Nanobody variants against the sakacin-A immunity factor

An aspartate sat where a short strand of the target, the sakacin-A immunity factor, ran into a helix, and it offered both its backbone and its acidic side chain to a 126-residue nanobody. All structures and binding outcomes here were computed predictions, and none was measured at the bench.

Target sequence: MKADYKKINSILTYTSTALKNPKIIKDKDLVVLLTIIQEEAKQNRIFYDYKRKFRPAVTRFTIDNNFEIPDCLVKLLSAVETPKAWSGFS

Starting nanobody: EVQLLESGGGLVQPGGSLRLSCAASGFTVADYAMSWVRQAPGKGPEWVSGIFPRTSLTYYADSVQGRFTISRDNSKNTLYLQMNSLRAEDTAVYYCARQSYSDGTHRLGVEYIESRGQGTLVTVSS

Residues were numbered sequentially along each chain, not by an antibody scheme. The aspartate was target D71. In the nanobody's CDR3, G104, H106 and L108 made backbone-to-backbone hydrogen bonds with target D71, I69 and F67, respectively. Binder Y101 and H106 lay against D71, while T105 and R107 met target E68.

In CDR2, F52 rested on target T62 and I69, T55 on target L77, and L57 on target T59 and L77. Binder S56 made a backbone hydrogen bond to target R55, and binder Y59 covered target T59, T62, I63 and F67. This design was the first baseline, the running best against which each candidate was compared.

According to the structural model, H106D greatly decreased binding to the target. The CDR3 histidine had packed against target I69 and D71 and hydrogen-bonded to D71. With aspartate there, the nanobody could not be placed reliably. Repulsion between neighbouring carboxylates was a plausible cause, along with the loss of the ring.

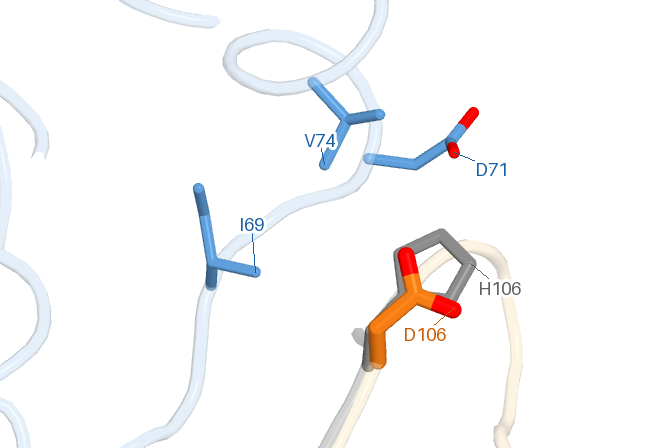
H106D overlaid on the baseline pose, with the old side chain gray, the new one orange, and target I69, D71 and V74 blue. The close-ups each come from a single predicted structure, whose polar contacts are dashed; only those that persist from model to model count as bonds in the text.

For the H106R variant, predicted affinity fell far below the baseline. Arginine could in principle have paired with target D71, yet no dependable binding arrangement emerged. Since both charges had fared badly, the histidine's compact shape and hydrogen-bond geometry seemed to matter more than charge alone.

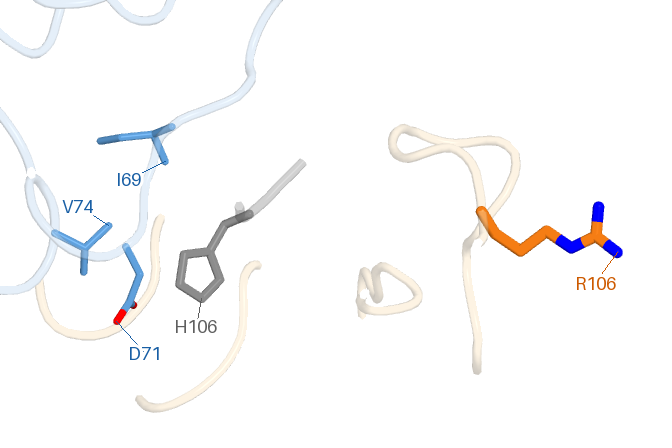
H106R overlaid on the baseline pose beside target I69, D71 and V74.

The CDR3 pair R107N+L108F amounted to a large downgrade in predicted binding. Binder R107 had formed a salt bridge with target E68, and L108 had bonded to the backbone of target F67. The candidate's position on the target was uncertain. A neutral asparagine could not keep the salt bridge, and phenylalanine may have crowded the paired backbones, but the two effects could not be separated.

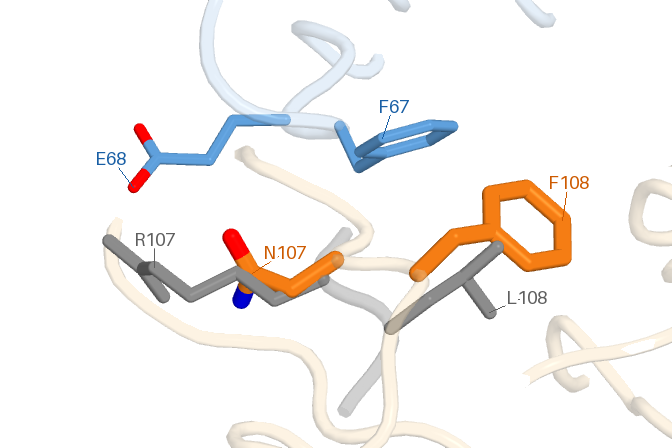
R107N+L108F with target F67 and E68.

The Y101R change was roughly neutral for predicted binding. The CDR3 tyrosine had leaned on target D71, whereas the arginine found no lasting partner, and the salt bridge from binder R107 to target E68 also disappeared. The contacts did not explain why these losses cost so little. Y101 stayed in the baseline.

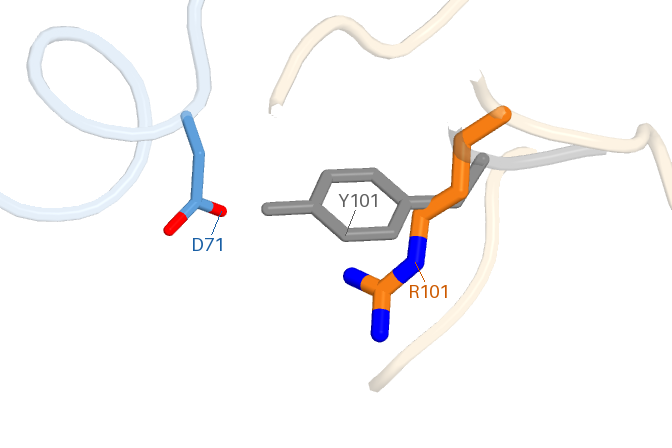
Y101R with target D71.

Note: H106G was expected to weaken the complex severely. Glycine retained the backbone groups that had paired with target I69 but had no side chain to pack there or bond to D71, and no trustworthy complex resulted. Because this edit added neither charge nor bulk, it suggested that the ring itself was valuable, although extra loop flexibility may also have hurt.

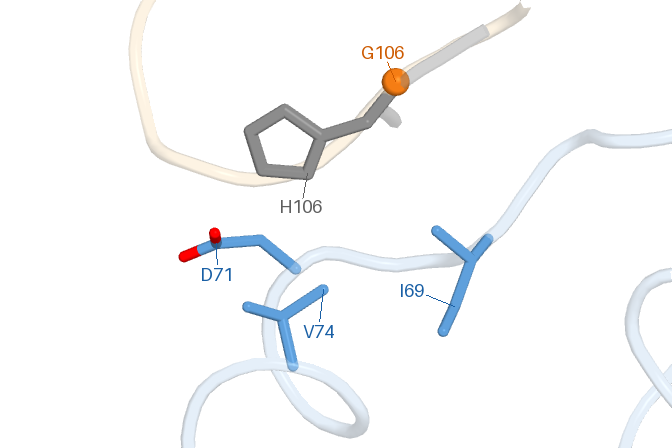
H106G overlaid on the baseline pose beside target I69, D71 and V74.

In the structural model, Y112V increased binding to the target. This CDR3 tyrosine had only grazed target E68, and the valine made no persistent contact, so direct contacts did not account for the gain. An effect on the loop's own shape was possible. The edit was carried into the baseline.

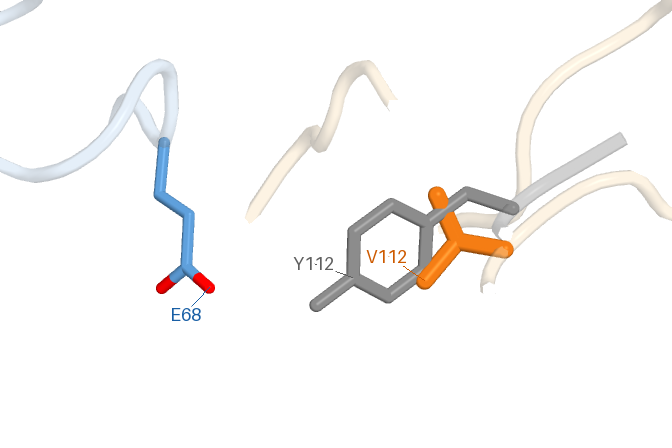
Y112V with target E68.

For the G104I+L108V variant, computed affinity dropped steeply. Both original CDR3 residues had held the target through their backbones, G104 at D71 and L108 at F67, and the candidate lacked a well-defined placement. Isoleucine and valine branch close to the backbone and may have restricted the conformation needed for that pairing. Neither edit could be blamed individually.

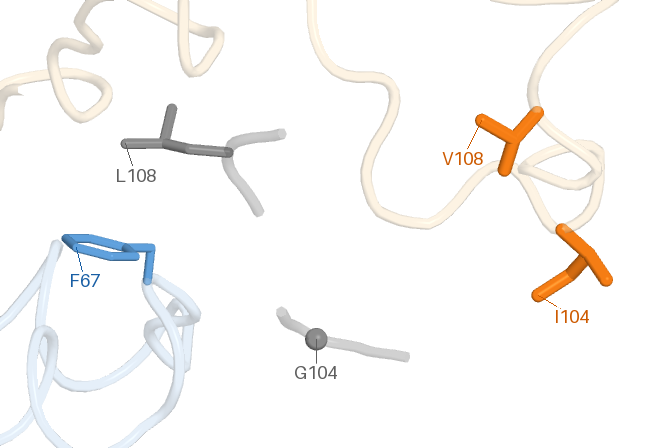
G104I+L108V overlaid on the baseline pose beside target F67.

R54Y counted as an upgrade to predicted binding. The CDR2 arginine had made no consistent contact, while the tyrosine settled against target V74 and K75 on the helix. Its ring probably suited the valine and the hydrocarbon stretch of the lysine, and removing a positive charge near K75 may have helped too. Y54 joined V112 in the baseline.

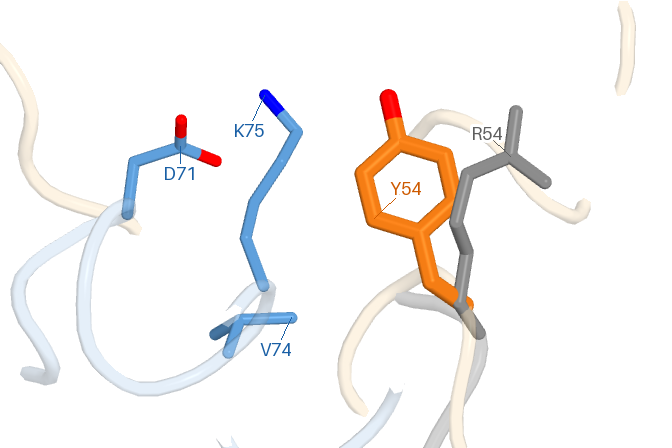
R54Y with target D71, V74 and K75.

The T55G change made little difference to modelled binding. The CDR2 threonine had touched target L77 and S78, and glycine gave up both contacts. That small, partly polar side chain had apparently contributed little through its packing. The edit was not kept.

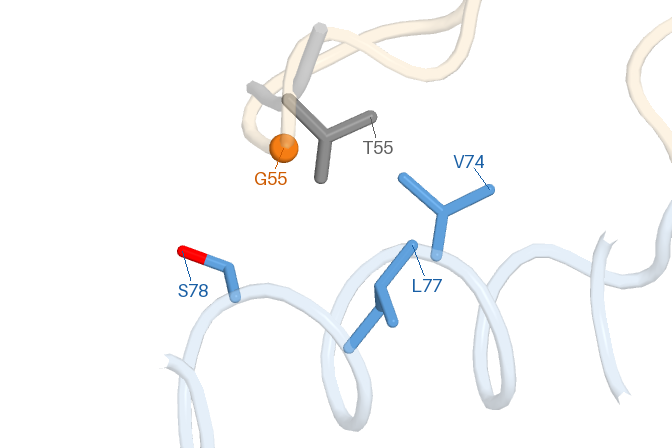
T55G with target V74, L77 and S78.

Note: L57S was expected to leave the complex much weaker. In the starting structure, this CDR2 leucine had lain against target T59 and L77. With serine, the prediction did not settle on a convincing complex. A short, polar side chain probably could not cover the nonpolar surface that leucine had occupied.

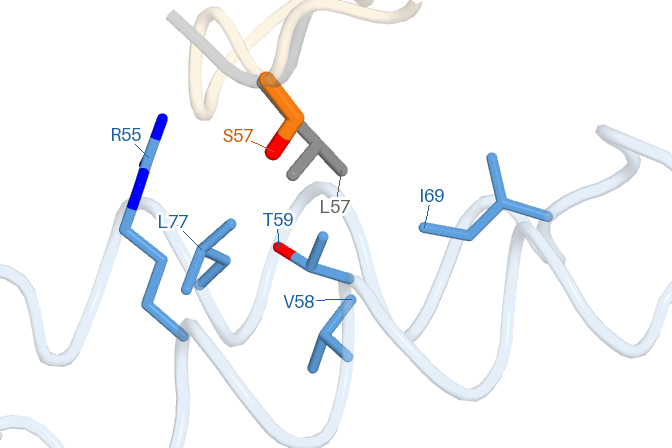
L57S overlaid on the baseline pose beside target R55, V58, T59, I69 and L77.

According to the structural model, Y59Q sharply decreased binding. The CDR2 tyrosine had spread across target T59, T62, I63 and F67 while hydrogen-bonding to the backbone of T59. The glutamine candidate had no reliable placement. Although glutamine can form hydrogen bonds, it likely could not replace a broad, rigid ring that also packed against the helix and the adjoining loop.

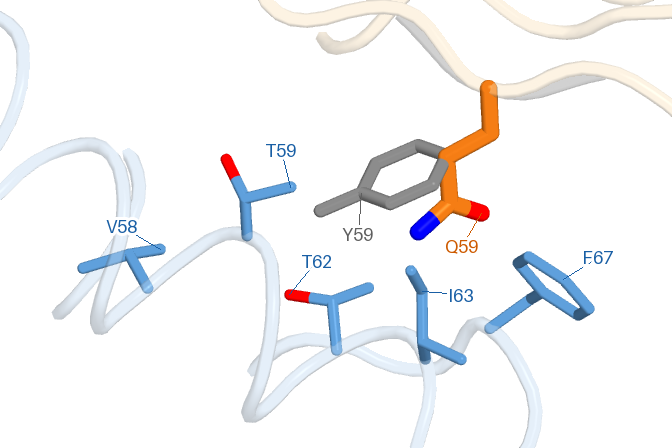
Y59Q overlaid on the baseline pose beside target V58, T59, T62, I63 and F67.

For the Y54L variant, predicted affinity fell by a wide margin. The CDR2 tyrosine had covered target V74 and K75, and with leucine the binding arrangement became uncertain. Hydrophobicity alone seemed insufficient, perhaps because leucine lacked the ring's reach and flat face. Lost packing did not fully explain so large a drop, since the earlier arginine had allowed a defined complex without it.

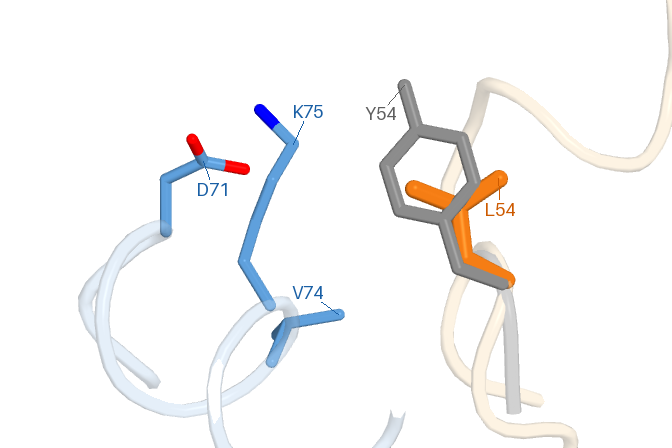
Y54L overlaid on the baseline pose beside target D71, V74 and K75.

F52W came out as a major downgrade to computed binding. Tryptophan met target T62 and I69, as the CDR2 phenylalanine had, but the nanobody shifted on the target. Binder L57 lost its packing against target T59, and binder Y59 lost its hydrogen bond to that residue's backbone. The larger ring appeared to keep its own partners at the expense of its neighbours' fit.

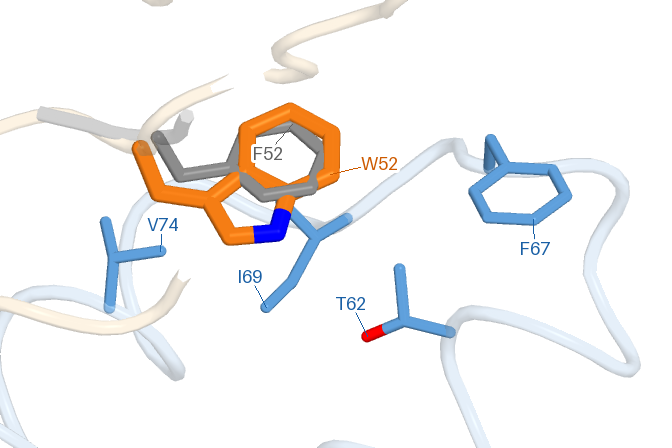
F52W with target T62, F67, I69 and V74.

The T55V+V112H change helped predicted binding. In CDR2, valine kept the threonine's contacts with target L77 and S78, and in CDR3, histidine brushed target E68 where V112 had had no regular partner. Trading a hydroxyl for a methyl group may have suited the nonpolar L77, but neither edit was tested alone, so the credit could not be assigned. Both entered the baseline.

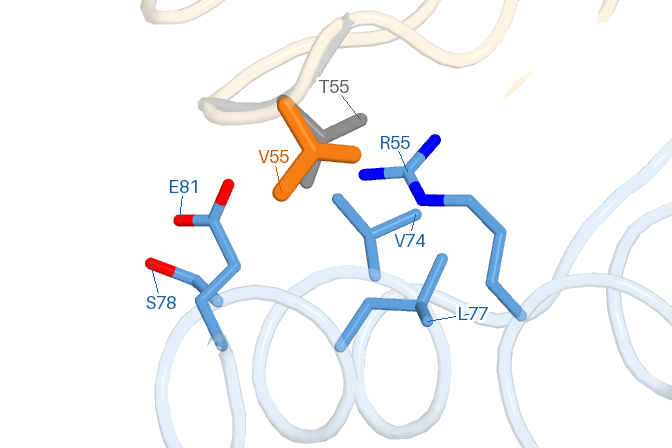
T55V with target R55, V74, L77, S78 and E81.

Note: L57K was expected to weaken the complex greatly. In this baseline the CDR2 leucine rested on target T59, and the lysine candidate could not be positioned with any certainty. A positive charge near target R55 may have been unfavorable. Together with the serine result, this pointed to a need for nonpolar packing at binder position 57.

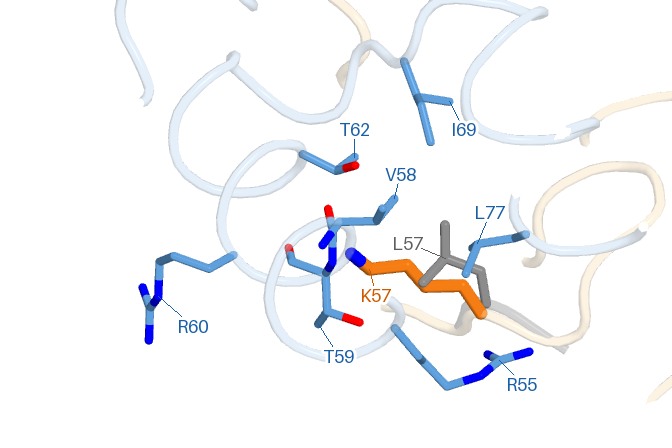
L57K overlaid on the baseline pose beside target R55, V58, T59, R60, T62, I69 and L77.

In the structural model, Y54D+H106K decreased binding by a large amount. Binder D54 still touched target V74 and formed a salt bridge with K75. Binder K106 kept the backbone bond to target I69 and replaced the histidine's packing and hydrogen bond at D71 with a salt bridge. Elsewhere, binder W47 and L57 gained packing against target F67 and R55, respectively, and binder Y101 gained a hydrogen bond to D71.

However, binder L57 no longer packed against target T59, and binder Y59 lost its hydrogen bond there, just as with F52W. The new charge pairs apparently did not make up for two missing rings and a looser fit on that helix, though each edit's share remained unknown.

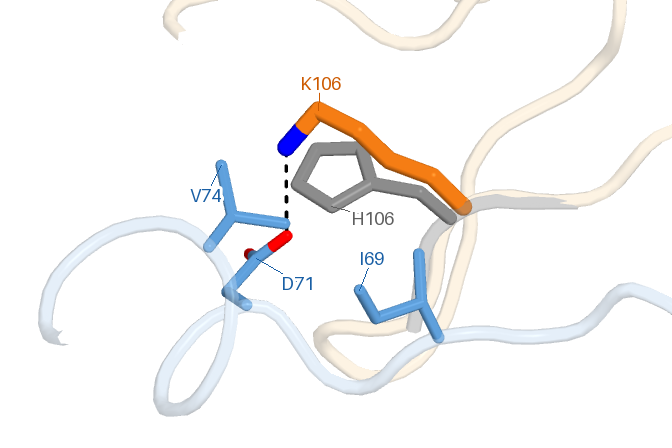
H106K with target I69, D71 and V74.

For the R107Y variant, predicted affinity fell relative to the baseline. Tyrosine still lay against target E68 but could not form the CDR3 arginine's salt bridge. This suggested that the charge was useful, with the caveat that the Y101R candidate had lost the same bridge at little cost. R107 was retained.

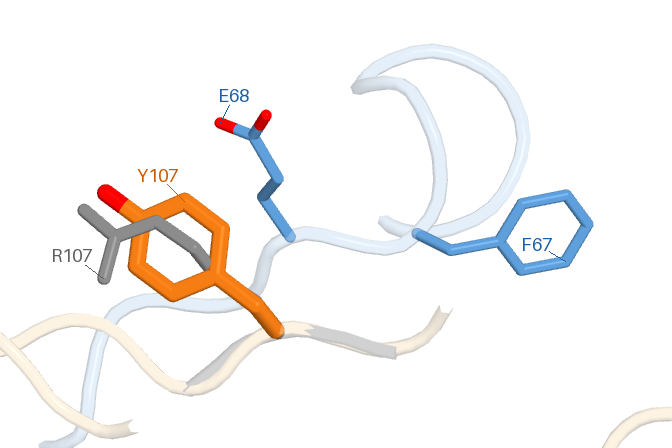
R107Y with target F67 and E68.

The best design overall was the baseline reached with T55V+V112H, which differed from the start by R54Y+T55V+Y112H. Its predicted binding was far better than that of the starting nanobody, and its interface was modelled with confidence.

Final nanobody: EVQLLESGGGLVQPGGSLRLSCAASGFTVADYAMSWVRQAPGKGPEWVSGIFPYVSLTYYADSVQGRFTISRDNSKNTLYLQMNSLRAEDTAVYYCARQSYSDGTHRLGVEHIESRGQGTLVTVSS

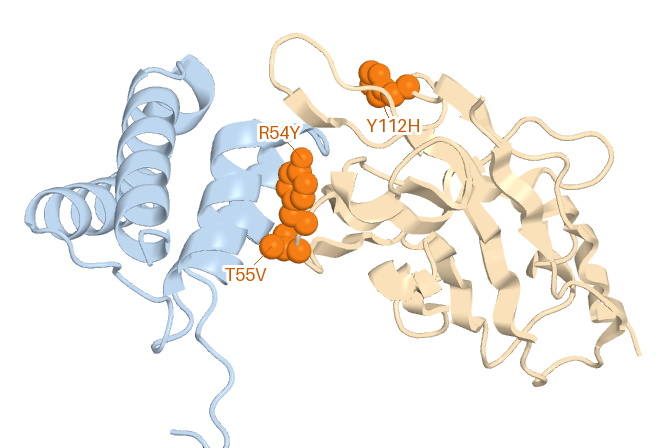
The whole final complex, with the target pale blue, the binder pale orange, and the side chains that differ from the start as orange spheres.

Taken together, the predictions favored a CDR3 that paired its backbone with target F67, I69 and D71 through binder L108, H106 and G104. Histidine was preferred at 106 over aspartate, arginine and glycine, and arginine over tyrosine at 107, opposite target E68. G104 and L108 were best left alone, although they were changed only in double edits. Binder position 101 tolerated arginine, and position 112 figured in predicted gains with almost no target contact.

In CDR2, the predictions favored closely fitted aromatic and nonpolar side chains: phenylalanine at 52 against target T62 and I69, tyrosine at 54 over target V74 and K75, and leucine at 57 with tyrosine at 59 around target T59. Binder position 55 was more forgiving, with valine against target L77 and S78 in the best design. The things to avoid were a larger ring at 52, leucine at 54, polar or charged residues at 57, loss of the ring at 59 or 106, and new salt bridges that came at the cost of the fit around target T59.